The target is the methylated-DNA--[protein]-cysteine S-methyltransferase of Corynebacterium, a DNA repair protein.

Target sequence: MSLLHGSTLAFCDTPLGTLRIVGTDNAVSRILFPHEALPDFPDLPDSPVTPPALQSSTAVDACVQQLREYFAGQRTSFDLALAPEESSGFQARVREELTRVGFGQRLTYSQLAGLAGNPRATRAAGSACARNPLPIVVPCHRIIRSDGTLGNYRGGSAAKTFLLGLEAQRS

Starting binder, a 68-residue minibinder: MKESLEEVIEYWEKNKDKMDEKELDKVEEKLFWFVENPENPEQHEKAYKYYRKVDKLLIKIMEEREKQ

Predicted complex (target, then binder):
């Protein structure tokens, strides 16, 4: 099934449920949690009844494999071709800094905002995290509020708690 | 009891030109709860759409404050 010209879809079973991985020949562009709809792809299948054997992408296949390794405790970082950042300015710098937050590390939203060049832009840093099209791989789950509460997460609080717990146990 | 998504959207549509930042923050938080806890994919898509509208306005307000 082609969602757009050159797009592919794969499924990755995880402890968080079945993730959908969307990409092109060259790059992964979206990762979706089980409950999510993607506005640009309104007809995405809900589950992998029978994945098409001919719909593959080197980048998407690599993402599925690396996610399996991550959840199996065999990988702590990702080496993937990712779609270019579409945002610019501060939000692009936030995404760049997110990629540098390591496995098992946590930052606050204000710390992330400071690293991205404006320590007073905590809300804009939070917005960049909530809009992250590539959760887990770009680790916005590692950003929490200064009072220790989780903050917004596309995957929901249970998924964020799980990812943080998994990383704490394996660090 | 928690408001429905439709109630939150209706409140925002009626009052968005009159809301201060604190009220906008509350609306954004309510909308994002539905982003995190949708009953179905259609509700998720609608909640995310409105969350983005409110969030964009909040960021604009903060940027304008920083210029003053």
């Amino acid at each position: 099934m082609s969602l757009l010209h050159g797009s592919t879809l794969a499924f990755c079973d995880t402890p968080l449920g079945t993730l959908r991985i969307v990409g092109t020949d060259n790059a992964v562009s979206r990762i979706l949690f089980p409950h999510e709809a993607l506005p640009d792809f309104p007809d995405l299948p809900d589950s992998p009844v029978t994945p098409p054997a001919l719909q593959s992408s080197t980048a998407v296949d690599a993402c599925v494999q690396q996610l399996r390794e991550y959840f199996a405790g065999q990988r702590t970082s990702f080496d993937l071709a990712l779609a270019p950042e579409e945002s610019s300015g501060f939000q692009a710098r936030v995404r760049e800094e997110l990629t540098r937050v390591g496995f098992g590390q946590r930052l606050t939203y204000s710390q992330l905002a400071g690293l991205a060049g404006n320590p007073r832009a905590t809300r804009a840093a939070g917005s960049a995290c909530a809009r992250n099209p590539l959760p887990i791989v770009v680790p916005c789950h590692r950003i929490i509020r200064s009072d220790g509460t989780l903050g917004n997460y596309r995957g929901g609080s249970a998924a964020k708690t799980f990812l943080l717990g998994l990383e704490a146990q394996r660090s | 009891m928690k408001e429905s998504l439709e109630e939150v959207i209706e409140y925002w549509e009626k009052n968005k030109d009159k809301m201060d930042e604190k009220e906008l923050d509350k609306v954004e938080e309510k909308l994002f709860w539905f982003v995190e806890n949708p009953e179905n994919p259609e509700q998720h898509e609608k909640a995310y759409k409105y969350y983005r509208k409110v969030d964009k306005l909040l960021i604009k307000i903060m940027e304008e404050r920083e210029k003053q």

The site on the target consists of a helical stretch carrying two positive residues, R123 and R131, together with nearby loops, including those from H35 to P39 and from G151 to G156. The binder meets it mainly with its second and third helices. On helix 2, D25 and E28 form salt bridges with target R123, while F32 and E36 lie against the loop around target Y153. On helix 3, H44 and E45 meet the loop around target A37, R52 sits beside target R131, D55 hydrogen bonds to target S127, and L58 and M62 rest on target R123.

All structures here are computed, and each verdict on binding comes from a prediction about the interface, not from a measurement. Each round makes one change to the incumbent, the best design so far.

## Round 1: F32->Y

Changing F32->Y in the binder's second helix gives a design that ranks far worse than the start. The phenylalanine ring sits against target A130, N152 and Y153. Tyrosine adds only a hydroxyl group, yet the model can no longer place the binder with confidence. One plausible reading is that this spot has no room or suitable partner for a polar group at the tip of the ring.

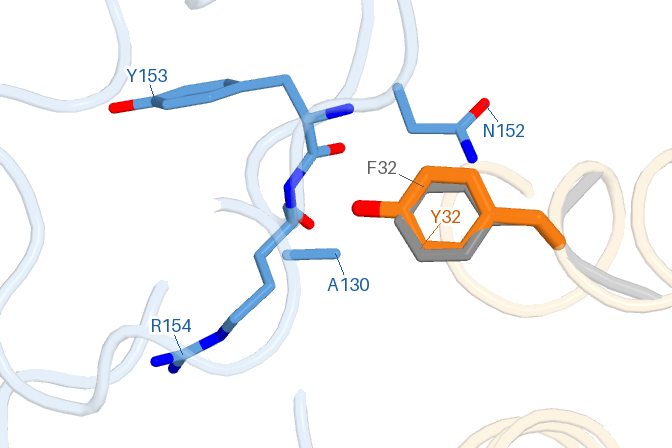
F32->Y laid onto the earlier pose, with the old side chain in gray, the new one in orange, and target A130, N152, Y153 and R154 in blue. Throughout, dashed lines are the polar contacts of just the one model drawn; the text goes by what most predictions agree on, which may be fewer bonds.

## Round 2: H44->W

With H44->W, in helix 3, the design is less likely to bind, by the model. Histidine lies against target E36 and hydrogen bonds to the backbone of target A37. The variant has no reliable predicted position, so the cause must be inferred: a bulky, mostly nonpolar indole may fit poorly against this polar loop.

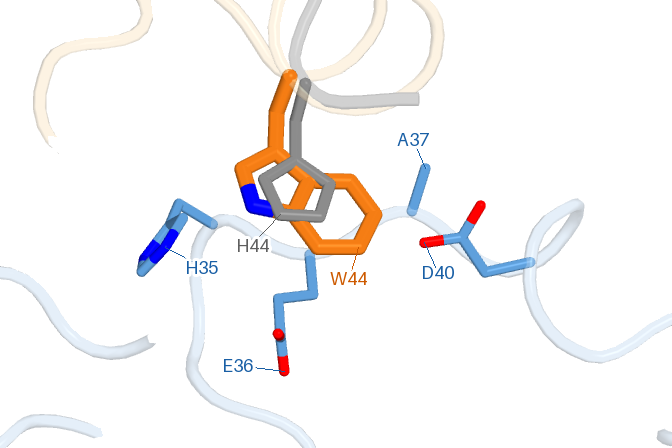
H44->W beside target H35, E36, A37 and D40.

## Round 3: E36->R

Reversing a charge on binder helix 2 with E36->R ranks far worse. The glutamate hydrogen bonds to the backbone of target Y153 and touches target G156, whereas the arginine variant finds no convincing placement. A carboxylate accepts hydrogen bonds and an arginine side chain donates them, so the new residue probably cannot take over that backbone contact.

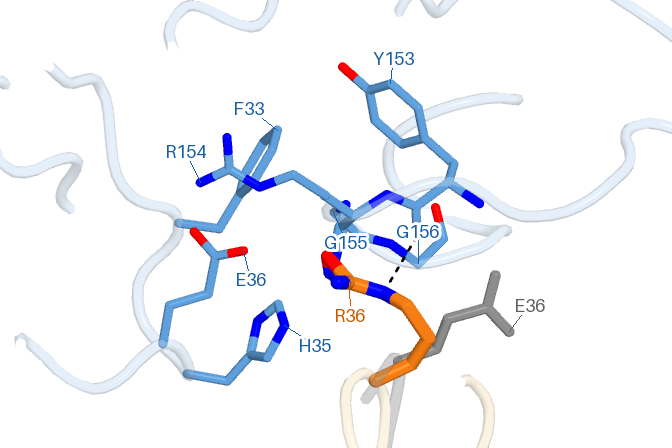
Binder E36->R with target F33, H35, E36 and the loop from Y153 to G156.

## Round 4: H44->V

The model finds H44->V far less likely to bind than the incumbent, and leaves the geometry of the complex uncertain. Valine cannot make histidine's side-chain hydrogen bond to target A37 and may be too short to reach target E36. Its branch next to the backbone is also generally unfavorable in a helix, which could add to the cost.

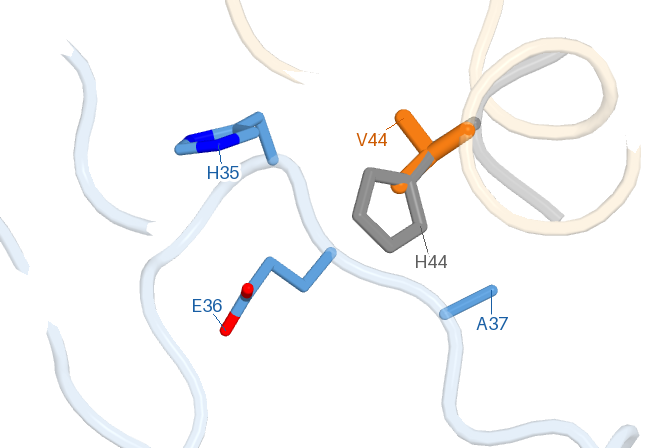
H44->V superimposed on the earlier pose, near target H35, E36 and A37.

## Round 5: F32->L

F32->L ranks far worse. Leucine keeps the position hydrophobic, but the model no longer settles on a bound arrangement. Taken with the tyrosine result, this suggests that the surface formed by target A130, N152 and Y153 is selective about shape, and that a branched aliphatic group is a poor stand-in for the flat phenyl ring.

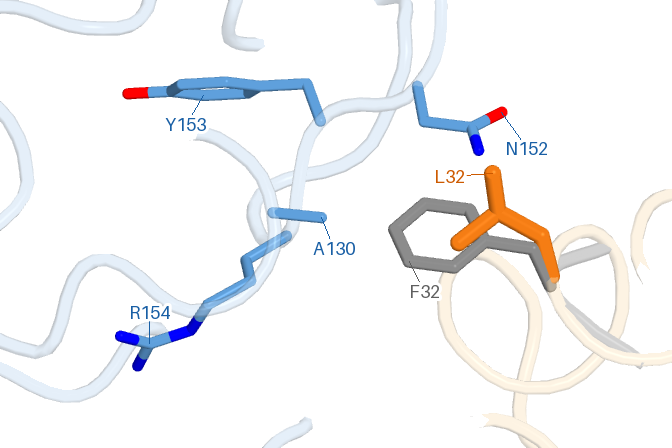
F32->L laid onto the earlier pose, with target A130, N152, Y153 and R154.

## Round 6: E21->R

The change E21->R, on helix 2, makes the design less likely to bind, by the model. The glutamate only grazes target R123, yet the variant cannot be docked with confidence. So light a contact does not fully explain the result. Charges act at a distance, however, and an arginine here may weaken the negative patch that binder D25 and E28 present to target R123.

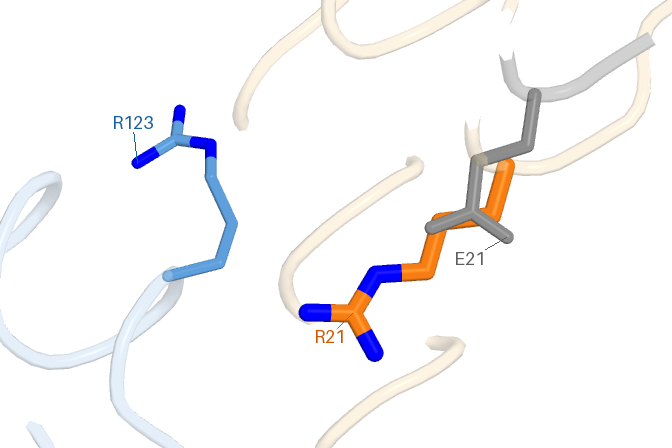
E21->R near target R123.

## Round 7: E66->V

Near the binder's C-terminus, E66->V ranks far worse. The glutamate makes only marginal contact with target N118 and R120, and with valine the binder's placement becomes uncertain. Losing a negative charge near target R120 may contribute, but the contacts do not account for a drop this large.

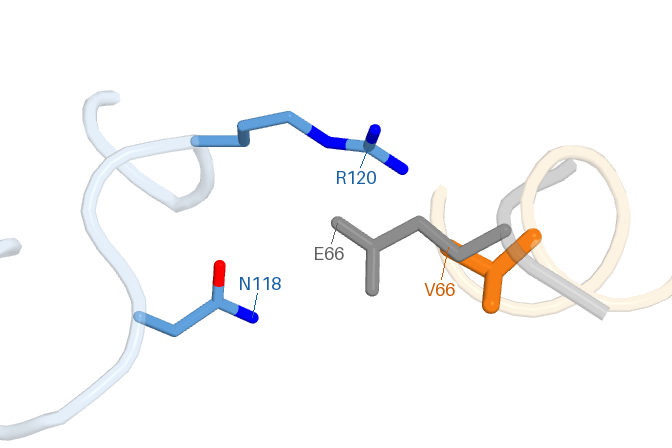
E66->V overlaid on the earlier pose, next to target N118 and R120.

## Round 8: E45->D

Shortening a helix 3 side chain with E45->D gives a design that ranks worse. Glutamate rests against target P39, while the aspartate variant yields no dependable complex. Because the charge is unchanged, the likelier causes are the shorter reach of aspartate or its weaker preference for helices. The starting design is still the incumbent.

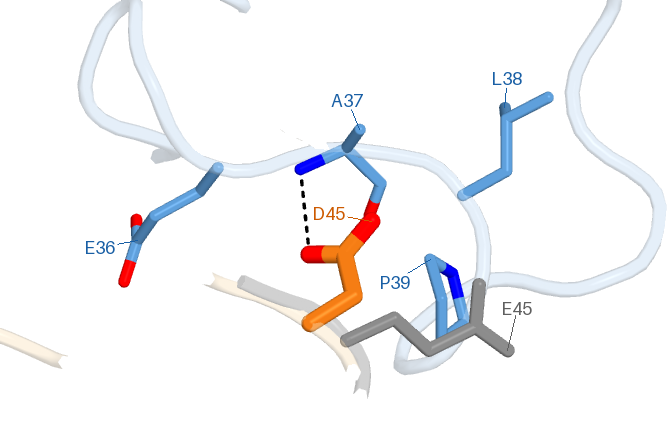
E45->D alongside target E36, A37, L38 and P39.

## Round 9: R52->K

R52->K, in helix 3, ranks better. The binder's arginine presses against target R131, bringing two positive groups close together. Lysine is also positive, but it only brushes that residue, and the close approach of like charges disappears. Relief of repulsion is the likely benefit, which shows how a conservative change can matter by moving a charge. The design with K52 becomes the incumbent.

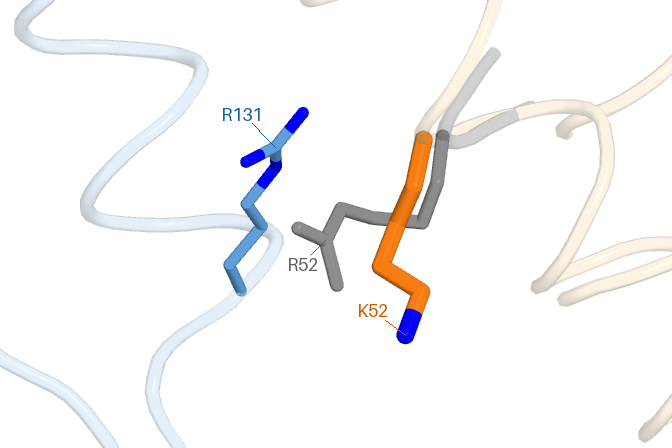
R52->K opposite target R131.

## Round 10: M62->E

With M62->E, toward the end of helix 3, the design is far more likely to bind, by the model. In the incumbent, methionine has no consistent contact with the target. Glutamate lies against target A121 and R123 and hydrogen bonds to the backbone of T122, R123 and A124. Elsewhere, binder E21 gains a salt bridge with target R123.

Target T122 to A124 begin a helix, where backbone NH groups lack their usual partners and the helix carries a partial positive charge. A carboxylate suits both features, so E62 probably caps this helix end. The incumbent now carries K52 and E62.

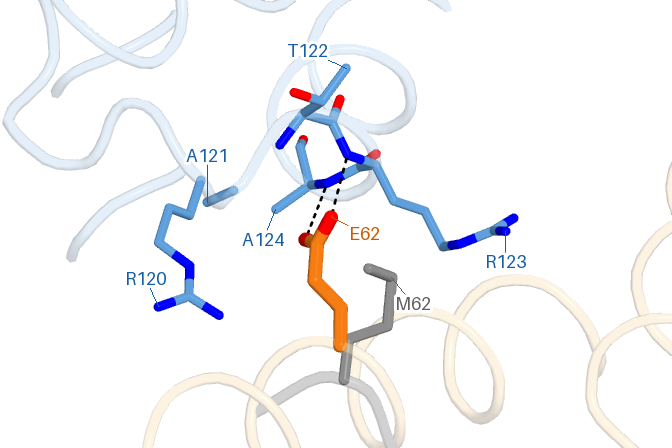
M62->E with target R120, A121, T122, R123 and A124.

## Round 11: E62->N

E62->N ranks far worse than the new incumbent. The hydrogen bonds to the backbone of target T122, R123 and A124 vanish, and asparagine scarcely reaches R123. Binder K52 gains a hydrogen bond with target R131 that involves the backbone, but this does not make up the loss. Polarity alone seems insufficient at position 62, since asparagine lacks both the length and the charge of glutamate.

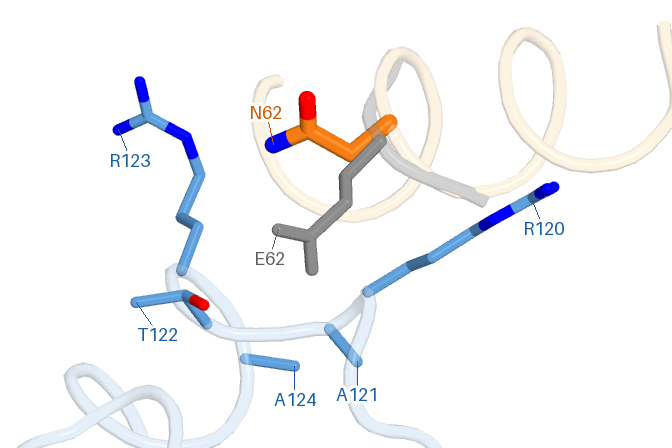
E62->N beside the target segment from R120 to A124.

## Round 12: V35->A

Trimming binder helix 2 with V35->A leaves the design far less likely to bind, by the model. Valine lightly touches target H35 and R154, and alanine keeps only the faint contact with H35. The larger losses lie elsewhere: binder E36 loses its hydrogen bond to the backbone of target Y153, and binder H44 loses its bond to that of target A37. V35 may therefore support the geometry of other interface residues while making little contact itself.

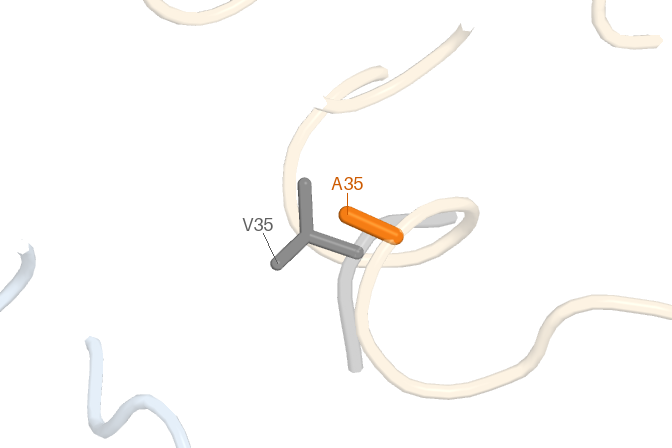
V35->A, with no target residue close enough to be drawn.

## Round 13: Y51->W

The helix 3 change Y51->W ranks better. Tyrosine rests on target R131 alone, whereas tryptophan covers both A130 and R131. Binder E28 also gains a hydrogen bond to target N152. The broader ring probably helps by burying more of the target helix, where an alanine methyl group and the hydrocarbon part of an arginine offer nonpolar surface. W51 joins K52 and E62 in the incumbent.

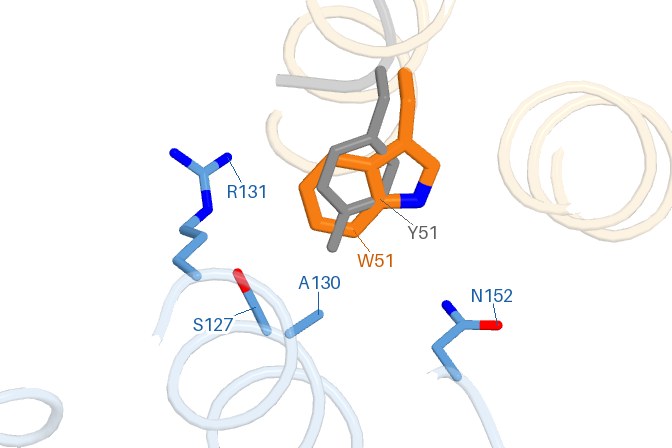
Y51->W among target S127, A130, R131 and N152.

## Round 14: L58->I

L58->I leaves the ranking about the same. Leucine and isoleucine both lie against target R123, presumably offering similar nonpolar surface to its long side chain. This contact appears to tolerate a shift in branching, and with nothing gained the incumbent keeps L58.

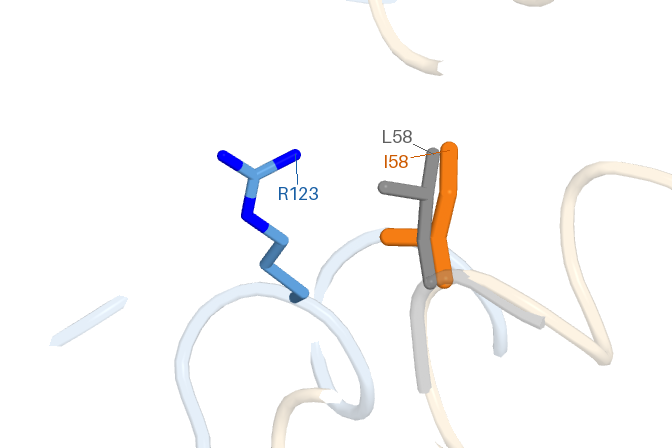
L58->I against target R123.

## Round 15: H44->R

By the model, H44->R is about as likely to bind as the incumbent. At this stage histidine touches target E36 but no longer shows its hydrogen bond to target A37. Arginine keeps the contact with target E36 and adds a salt bridge to it, while also approaching the positive charge of target R154. The attraction and repulsion may roughly cancel, and H44 stays.

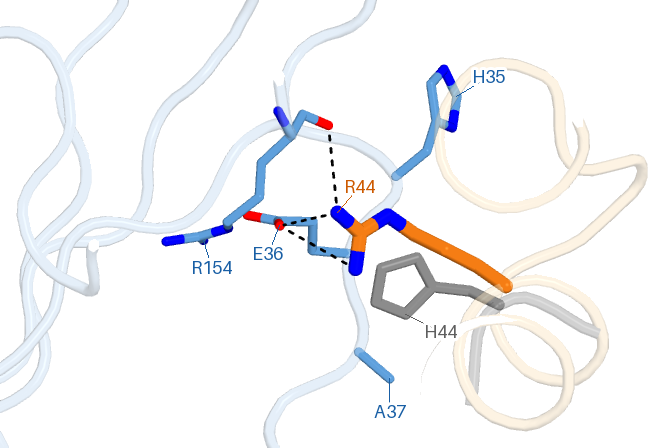
H44->R with target H35, E36, A37 and R154.

## Round 16: E62->L

The design with E62->L ranks worse. Leucine still leans on target R123, but its side chain cannot hydrogen bond to the backbone at the start of the target helix. The salt bridge from binder E21 to target R123 is also lost, although binder K52 gains a backbone-mediated hydrogen bond with target R131. Nonpolar contact appears to replace only part of what glutamate provides.

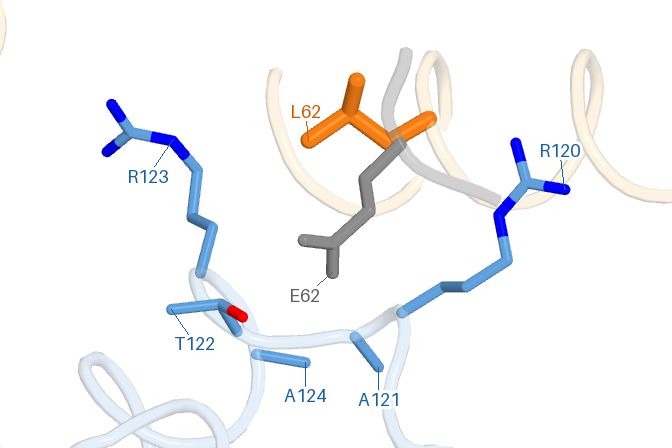
E62->L facing target R120 through A124.

## Round 17: F32->H

F32->H is less likely to bind, by the model. Histidine touches target N152 and hydrogen bonds to it, but gives up phenylalanine's contacts with target A130 and Y153. Binder E28 meanwhile loses its own bond to N152. The smaller, more polar ring thus seems to exchange one hydrogen bond for another while covering less surface, in keeping with a spot that prefers the size and character of a phenyl ring.

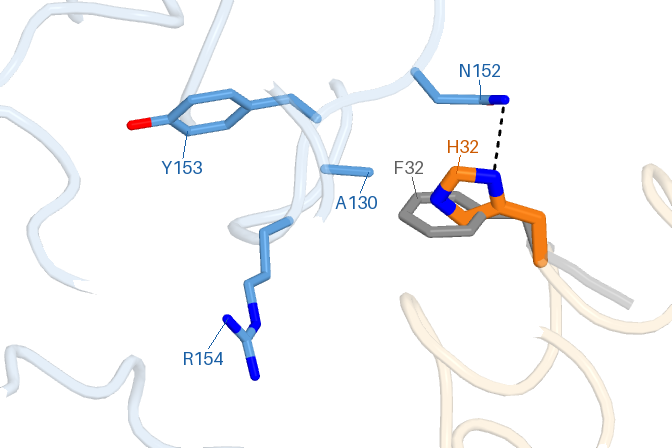
F32->H near target A130, N152, Y153 and R154.

## Round 18: E62->R

The charge reversal E62->R ranks far worse, and the model gives no trustworthy bound position. Arginine cannot accept the hydrogen bonds that glutamate takes from the backbone of target T122, R123 and A124. It would also bring positive charge toward a helix end beside target R120 and R123, so repulsion probably compounds the loss.

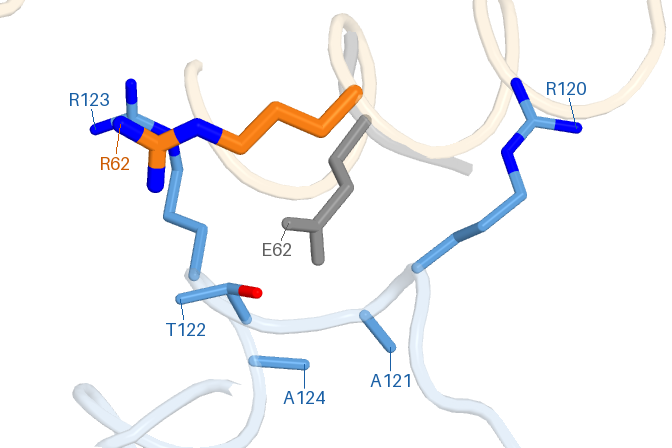
E62->R laid onto the earlier pose, with target R120 through A124.

## Round 19: H44->K

H44->K ranks about level with the incumbent. Lysine keeps the contact with target E36, forms a salt bridge with it and hydrogen bonds to the backbone of target R154. Binder P41 replaces P38 against target H35, and binder E21 loses its salt bridge with target R123. The local gains may be offset by these shifts elsewhere, and the change is not carried forward.

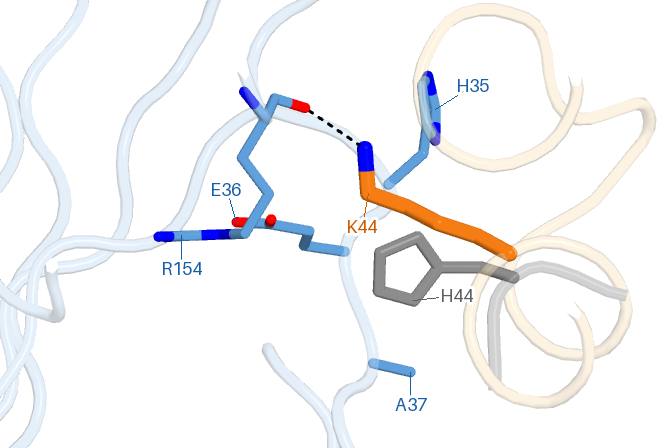
H44->K beside target H35, E36, A37 and R154.

## What this target wants from a binder

The best design overall combines R52->K, M62->E and Y51->W. It ranks far better than the start, and its interface is predicted with confidence.

Final sequence: MKESLEEVIEYWEKNKDKMDEKELDKVEEKLFWFVENPENPEQHEKAYKYWKKVDKLLIKIEEEREKQ

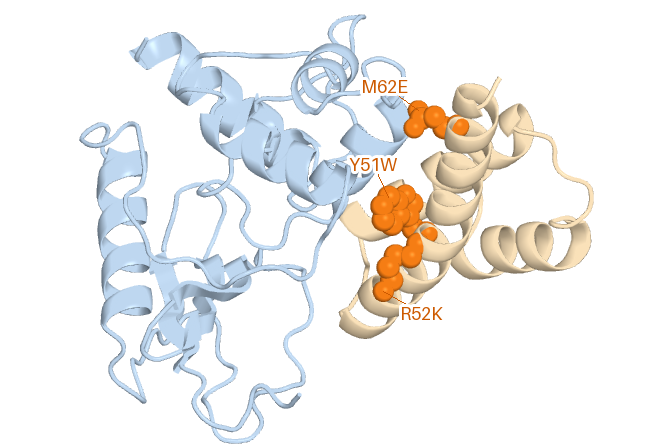
The whole final complex, with the target in pale blue, the binder in pale orange, and the side chains that differ from the start as orange spheres.

The predictions favor an acidic binder surface around target R123. Its clearest element is a glutamate at binder position 62, hydrogen bonded to the backbone of target T122 to A124, where methionine, asparagine, leucine and arginine all rank lower. Binder E21 and D25 pair with target R123, E66 bonds to target N118, and D55 engages target S127 and R131. At the loops, glutamate is favored over arginine at binder position 36 and over aspartate at 45.

The favored nonpolar contacts are a phenylalanine at binder position 32, against target A130, N152 and Y153, and a tryptophan at 51, across target A130 and R131. Binder L58 and I59 add contact around target R123, with isoleucine serving about equally at 58. Valine is preferred to alanine at 35, despite its light contact. Position 44 accepts histidine, arginine or lysine, all polar and able to reach target E36, whereas tryptophan and valine rank lower in the starting design.

The predictions argue against arginine at binder positions 21, 36 and 62, and prefer lysine to arginine at 52, next to target R131. They also discourage replacing the phenyl ring at 32, or assuming that a lightly contacting residue such as binder V35 or E66 is free to change.